# Changing a minibinder against an ASCH domain-containing protein

The target was an ASCH domain-containing protein from Methylobacteriaceae.

Target sequence: MVAYSFKARFAAPIVDRIKPHTLRNRRKRHARPGETLQLYTGMRTRHCRLIGTATCDRLQAISIDFTSSEPIWLCEVRHPEPSVFHEFGVSVPVTAPEAFAISDGFESLEDMARFWRDEHDVSEWDGILIGWDVTTLVLPEPREVAA

Starting binder sequence: NKKEEYKKELVELFEEYIEDADEEHVKIFEKILENESEKEVEDFFELVKDSDEETFAVFLYLFFENYVQKIKDPEKAEILLDLVDEELEELEAQ

This is the structural model for those sequences.
């Protein structure tokens, strides 16, 4: 089981099954295909809450360069052990970068570029894409309040 | 003392995973763990012992949030909530 936290703006795209992945820095461990993901939001509100759970279905290495005519590149990854990420085959460009940005929860590729510039002060970035099968997304029961 | 063993392990995870934690943050965390029962500390350790940094931070936030809700106006725990919130923001690449 692996948990990921999201800014509030990404909660609705996840619930609506539009957003099937998240982007993170390389770490010792990310979710592997078949593992359950727990997706959280609400940290800033003191109301941290589960958005839902889903099954991880893929890992990809991602390269982003918003100044390039082919801004997004993906490579398949296996993560057999902590700190070990094996890339397979070659990097392949995303043929519809605007659609990728929208699926990632942005309004456009420009909105995505602005987010990375504003939040991380970069126009290019390399990391890991953790994807889930949106058909496995389970939402929590409507409104549970702990006393 | 098993509680002290769990506390030591949890403090090591806290220092490893929470980048901006200083000595004062650690002292507050140790005090919170001391105020909790051995069972609660054990359950939390078993929940997070093999977690990665983002999973740890999420569950640590929930742990402090629950602690704050049980104890009216716990000023010290709010300091740690702000710290963990900043860590989670940094980990949330998008």
């Amino acid at each position: 089981m692996v948990a990921y936290s999201f800014k509030a703006r990404f909660a609705a795209p996840i619930v609506d099954r539009i957003k099937p992945h998240t982007l993170r820095n390389r770490r010792k461990r990310h979710a592997r295909p078949g593992e359950t993901l727990q997706l959280y939001t609400g940290m800033r509100t003191r109301h941290c809450r589960l958005i839902g759970t889903a099954t991880c279905d893929r890992l990809q290495a991602i390269s982003i360069d918003f100044t390039s005519s082919e801004p997004i590149w993906l490579c398949e990854v296996r993560h057999p052990e902590p700190s070990v990420f094996h890339e397979f085959g070659v990097s392949v460009p995303v043929t519809a970068p605007e659609a990728f940005a929208i699926s990632d929860g942005f309004e456009s590729l420009e909105d995505m570029a602005r987010f990375w510039r504003d939040e991380h002060d970069v126009s290019e970035w390399d990391g890991i894409l953790i994807g889930w099968d949106v058909t496995t997304l389970v939402l929590p029961e409507p409104r549970e309040v702990a006393a | 003392n098993k509680k002290e063993e769990y506390k030591k392990e949890l403090v090591e995870l806290f220092e490893e995973y929470i980048e901006d934690a200083d000595e004062e943050h650690v002292k507050i965390f140790e005090k919170i763990l001391e105020n909790e029962s051995e069972k609660e500390v054990e359950d939390f350790f078993e929940l997070v012992k093999d977690s990665d940094e983002e999973t740890f931070a999420v569950f640590l936030y929930l742990f402090f949030e629950n602690y704050v809700q049980k104890i009216k106006d716990p000023e010290k725990a709010e300091i740690l909530l702000d710290l963990v919130d900043e860590e989670l923001e940094e980990l949330e690449a998008q």

All structures and binding outcomes here were estimated by computation, and none was measured.

## Trial 1: T55Y+L62V+E92L+Q94D

Swapped into the starting design, the first baseline, these changes greatly impaired predicted binding. The variant could not be placed reliably on the target. The binder's E92 had formed a salt bridge with target K7, which leucine cannot do, and its terminal Q94 had hydrogen-bonded to target D104, which might repel an aspartate. The individual effects could not be separated.

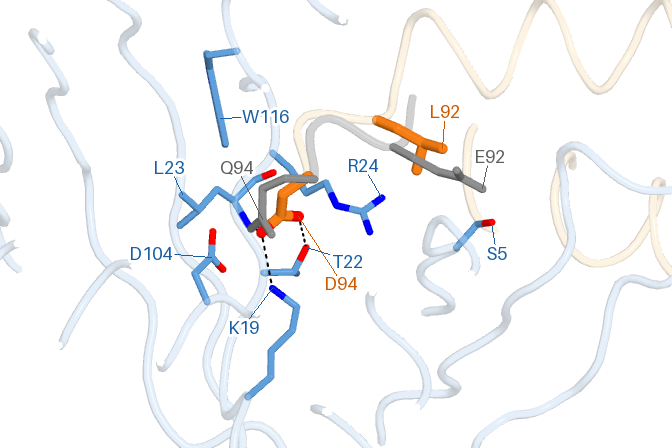
Q94D and E92L near target S5, K19, R24 and D104, with old side chains gray, new ones orange and target residues blue. Dashes in these pictures mark polar contacts in a single prediction; the discussion ignores those that don't recur across predictions.

## Trial 2: E54W+E65R+E89R+L91I

This set was predicted to reduce affinity sharply, and its binding position was uncertain. Binder E54 had paired with target R24 and R27, and binder E89 with target R44. Replacing acids with aromatic or positive side chains plausibly suited this arginine-rich surface poorly.

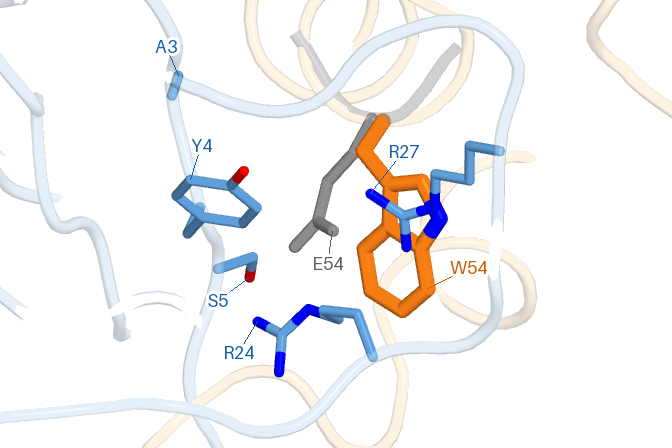
E54W, with the variant laid onto the earlier design's pose, near target S5, R24 and R27.

## Trial 3: V58I

With V58I, the binder was expected to grip about as tightly as the baseline. Valine, in helix 4, had rested against target A3, Y40 and M43. The larger isoleucine also reached target Y4 and S5, but the extra contact brought no clear benefit, and the change was not kept.

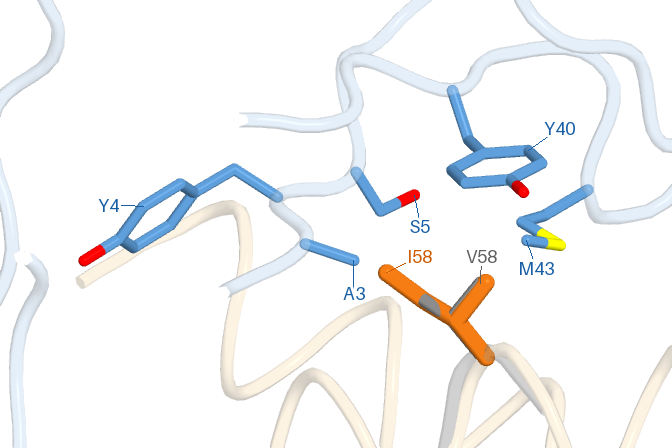
V58I among target A3, Y4, S5, Y40 and M43.

## Trial 4: E54D

With E54D, the binder was predicted to bind far worse. Aspartate kept the salt bridges to target R24 and R27, but lost glutamate's hydrogen bond to the target S5 backbone and its close fit against both arginines. Charge alone was apparently insufficient when the side chain was one carbon shorter.

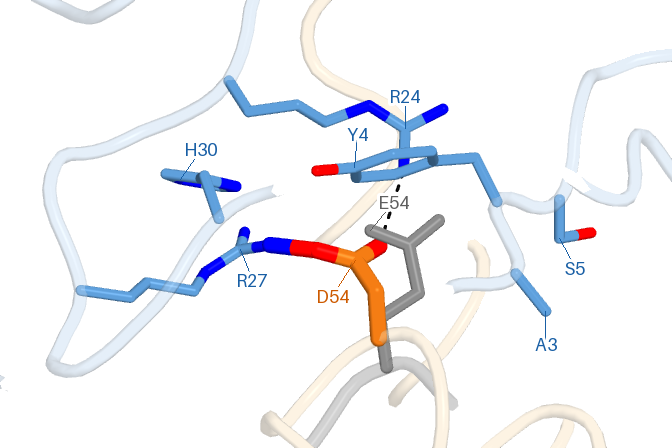
E54D beside target Y4, S5, R24 and R27.

## Trial 5: E54T

For E54T, the forecast was much worse binding. No dependable arrangement of the complex emerged. Short, neutral threonine lacked both the reach and the charge with which glutamate had engaged target S5, R24 and R27, probably explaining the loss.

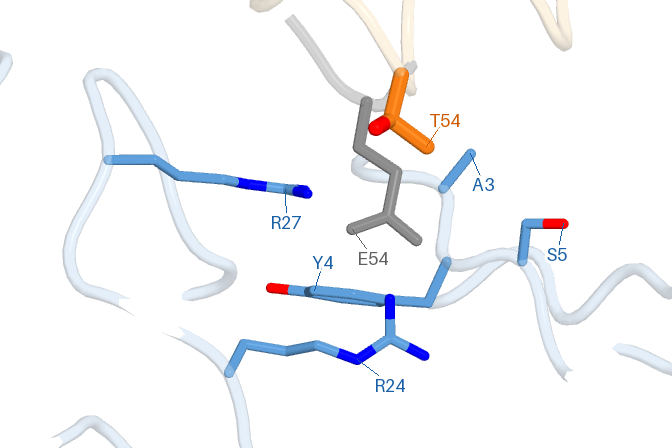
E54T near target S5, R24 and R27.

## Trial 6: T55V+L81F+L91I+A93G

Against the baseline, these changes were predicted to leave a far poorer binder. Its placement was unresolved. Valine removed the hydroxyl from binder T55, which had hydrogen-bonded to the target A3 backbone, and glycine removed the methyl from binder A93, which had lain against target R24, W116 and W125. These losses, or the altered leucines in helix 5, could have contributed.

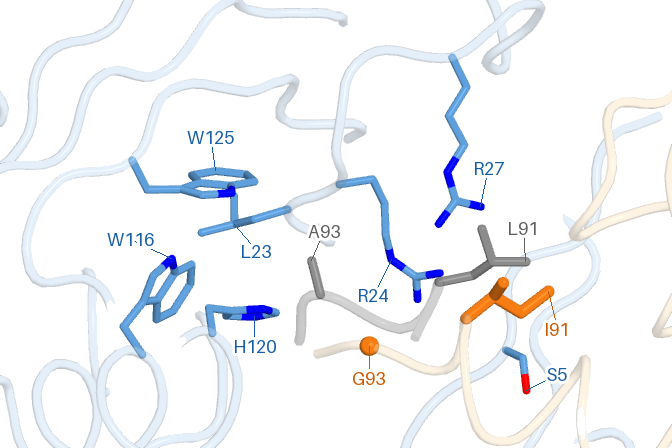
A93G and L91I near target R24, R27, W116 and W125.

## Trial 7: F59Y+E78K+D85P+E89A

Introduced into the baseline, this combination severely weakened modelled binding. The complex had no trustworthy geometry. Binder E78 and E89 had formed salt bridges with target R46 and R44, respectively, and neither replacement could do so. Proline at position 85 may also have distorted helix 5, because it lacks a backbone hydrogen-bond donor.

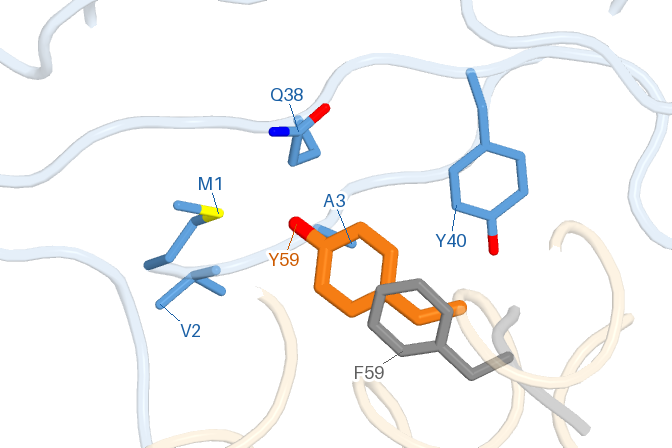
F59Y near target M1, A3, Q38 and Y40.

## Trial 8: T55S+V58I+F59Y+A93L

These changes were predicted to enhance affinity, and the variant became the baseline. In helix 4, S55 preserved the hydrogen bond to the target A3 backbone, I58 again spread toward target Y4 and S5, and Y59 exchanged contact with target M1 for a hydrogen bond to target Q38.

In the binder's tail, L93 gave up alanine's contact with target W116 but lay against target N25 and H120 while retaining R24 and W125. New polar contact and fuller packing may both have helped. V58I had been neutral alone, and the other changes had not been tested singly.

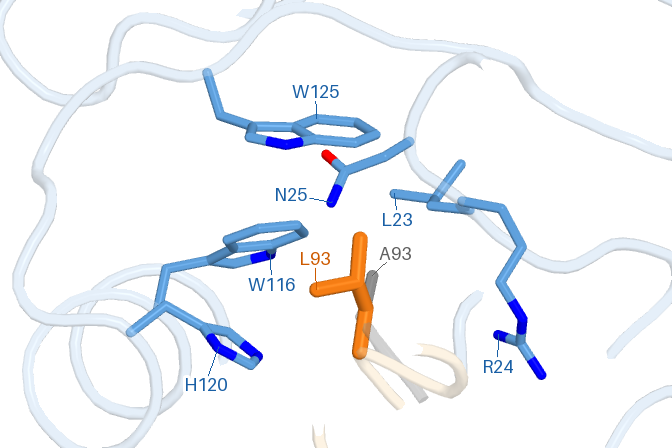
A93L among target R24, N25, W116, H120 and W125.

## Trial 9: L93S

Once L93S was made, the binder was expected to grip more loosely than the baseline. Serine kept the backbone hydrogen bond to target H120 but lost leucine's snug fit against that residue and target R24, N25 and W125. This suggested that the site rewarded a nonpolar side chain of leucine's size.

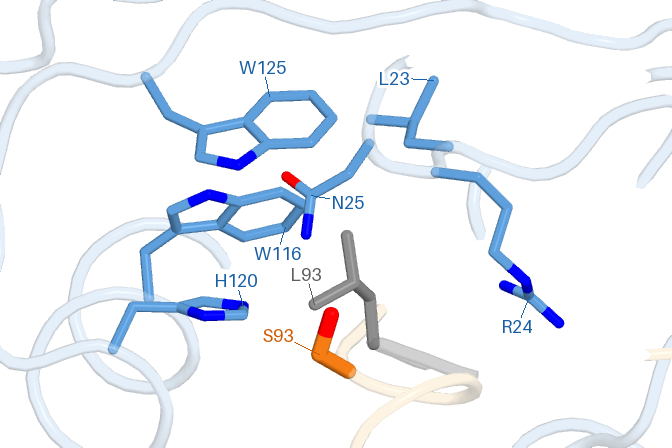
L93S near target R24, N25, H120 and W125.

## Trial 10: S55V

With S55V, predicted binding was far worse. Valine touched target V2 and A3 but could not make serine's hydrogen bond to the A3 backbone. Some more distant contacts with target R46 and C48 also disappeared. Since threonine had made the same bond, the exposed strand appeared to need a small hydroxyl-bearing partner.

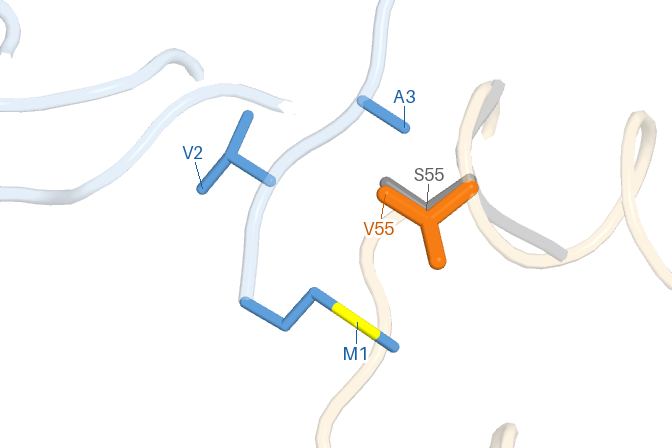
S55V beside target M1, V2 and A3.

## Trial 11: S55G+Y59F+Y61H+Q94M

The prediction for this set was weaker binding. Binder G55, F59 and H61 lost the hydrogen bonds to target A3, Q38 and R46, respectively. Binder M94 nestled against target F106, M112 and W116, but lacked glutamine's hydrogen bonds to target T22, L23 and D104. The added nonpolar contact apparently did not repay the combined polar losses.

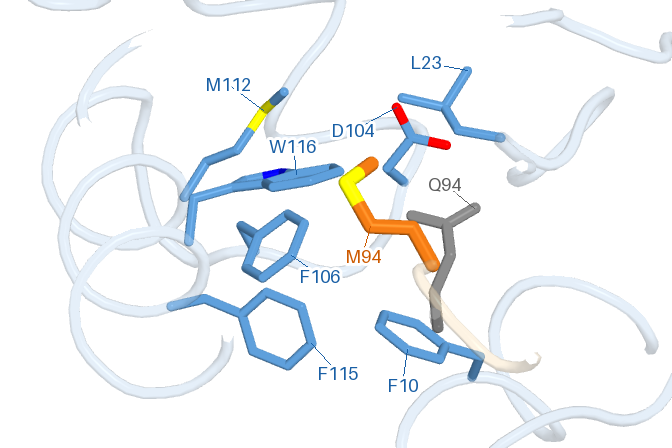
Q94M among target L23, D104, F106, M112 and W116.

## Trial 12: Y61L+E65D+L81K+D85A

Against the baseline, these changes were predicted to give a better binder, and all were carried forward. Binder L61 kept contact with target M43 but lost tyrosine's contacts with R46 and C48. Binder D65 no longer hydrogen-bonded to the backbone of target H47 and C48, and binder K81 and A85 only grazed the target. The salt bridges from binder positions 78 and 85 to target R46 vanished.

These losses did not explain the gain, but they suggested that this edge of the interface was dispensable.

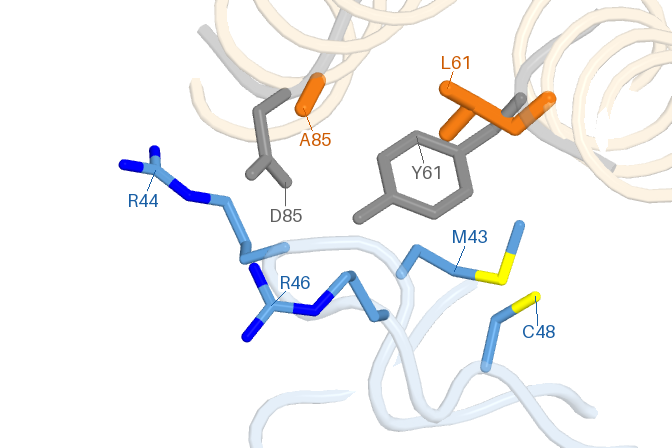
Y61L and D85A near target M43, R44, R46 and C48.

## Trial 13: E92W

Swapped into the baseline, E92W impaired predicted binding. Glutamate, at the end of helix 5, had hydrogen-bonded to target S5 and formed a salt bridge with target K7. Tryptophan merely leaned against K7, and the backbone hydrogen bond to target R24 was also lost. Bulk seemed a poor substitute for an acid here.

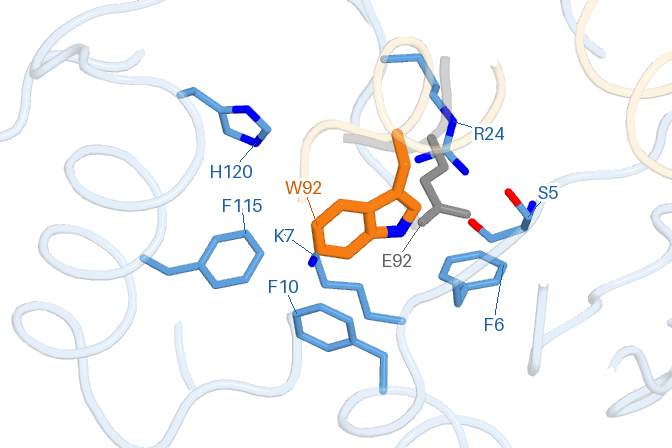
E92W near target S5, K7 and R24.

## Trial 14: E54K

E54K was predicted to lower affinity greatly. The binder could not be positioned with any certainty. Lysine brought a positive charge to the site where glutamate had paired with target R24 and R27, probably turning attraction into repulsion.

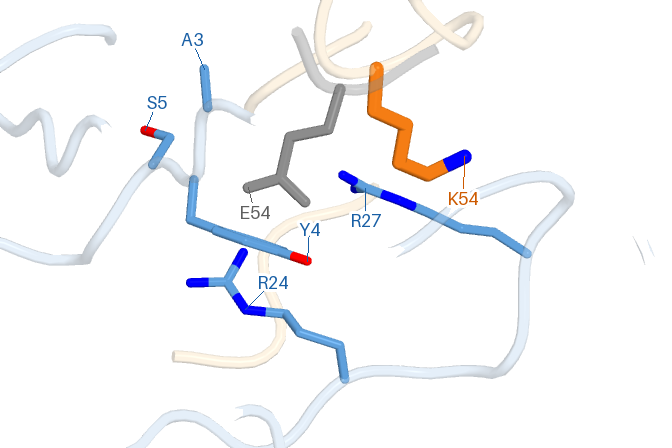
E54K near target S5, R24 and R27.

## Trial 15: E54F+Y59N+L93F+Q94H

With these changes, the binder was expected to grip far more loosely than the baseline. No credible binding mode was found. The set removed the acid facing target R24 and R27, shortened the side chain that had reached target Q38, and put rings into the closely fitted tail. Their separate effects were unknown.

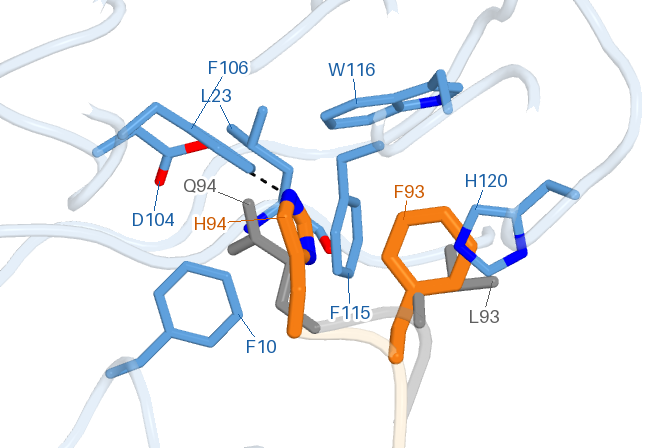
Q94H and L93F near target F10, L23, D104, W116 and H120.

## Trial 16: E54F

With E54F alone, the binder was predicted to bind much worse. Phenylalanine lay against target R27, but glutamate's salt bridges and its hydrogen bond to the target S5 backbone were gone. Binder E92 also lost its salt bridge to target K7. This change could therefore have accounted for much of the previous trial's decline.

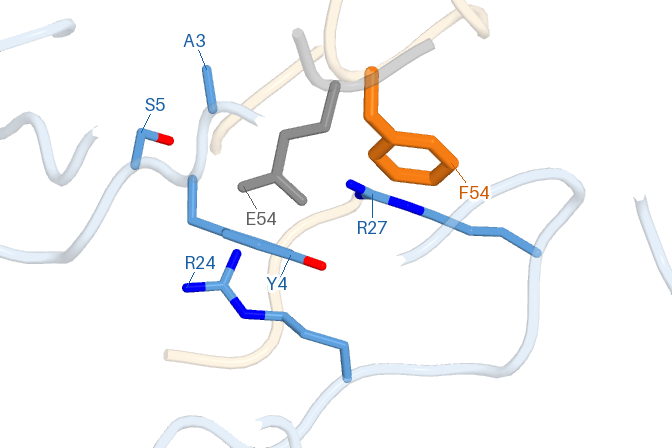
E54F beside target S5, R24 and R27.

## Trial 17: K72G

For K72G, the forecast was better binding, and the change joined the baseline. Neither residue at this binder loop position made lasting contact with the target, although binder D52 regained contact with target R29. Glycine may have eased the loop's turn, but the contacts offered no firm explanation.

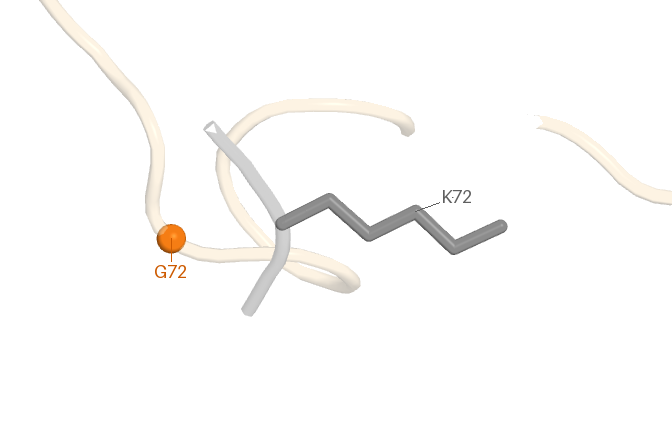
K72G, with no target residue close enough to be drawn.

## Trial 18: E16K+Y59F+E92K+L93A

Against the baseline, this set was predicted to leave a much poorer binder. In helix 1, binder E16 had formed a salt bridge with target K28, whereas K16 placed like charges together. Binder K92 lost the salt bridge to target K7, F59 lost the hydrogen bond to target Q38, and A93 no longer lay against target N25 or W125. Each loss may have contributed.

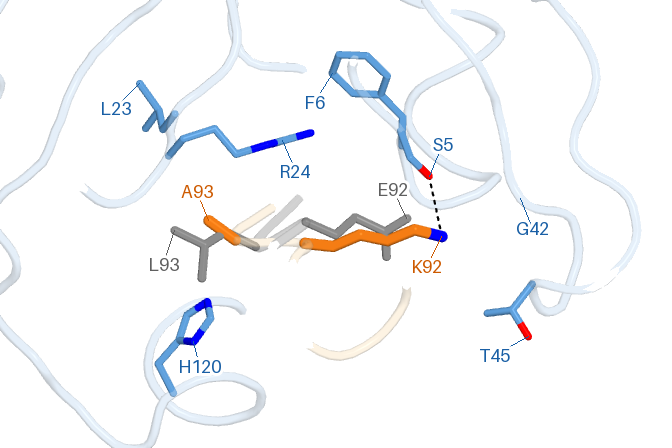
L93A and E92K near target S5, L23, R24 and H120.

## The final design and what the target wants

The best design was the baseline from trial 17, carrying T55S+V58I+F59Y+Y61L+E65D+K72G+L81K+D85A+A93L. Its predicted binding was far better than that of the start, and its interface was modelled with confidence.

Final binder sequence: NKKEEYKKELVELFEEYIEDADEEHVKIFEKILENESEKEVEDFFELVKDSDEESFAIYLLLFFDNYVQKIGDPEKAEILKDLVAEELEELELQ

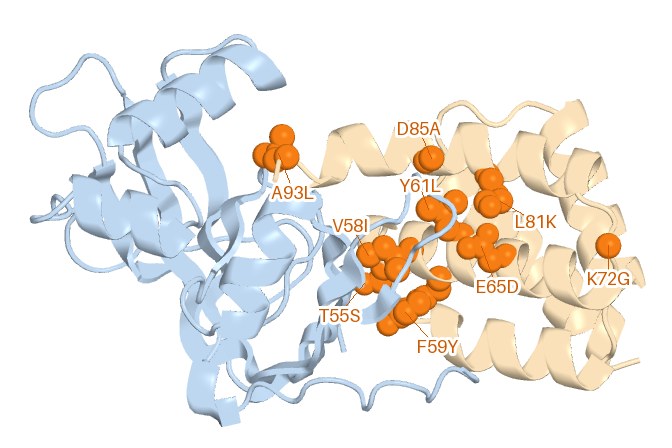
The final complex, with the target pale blue, the binder pale orange and side chains that differ from the start as orange spheres.

The predictions favored glutamate at binder position 54 above all, pairing with target R24 and R27 while reaching the S5 backbone. They also favored serine or threonine at 55 for the target A3 backbone, glutamate at 92 for target S5 and K7, and leucine at 93 against target H120 and W125. Valine and isoleucine served about equally at 58, beside target Y40 and M43.

Support for binder Y59 facing target Q38, E16 facing K28, E89 facing R44 and Q94 bonding to K19, T22 and D104 was less direct, because these positions were changed only in combinations. Contacts around target R46 appeared optional.

The predictions argued against replacing E54, even with aspartate, against removing the hydroxyl at 55, and against shrinking L93. More generally, they disfavored trading well-placed hydrogen bonds and salt bridges for nonpolar bulk, or setting positive charges opposite target K7, R24, R27 and K28.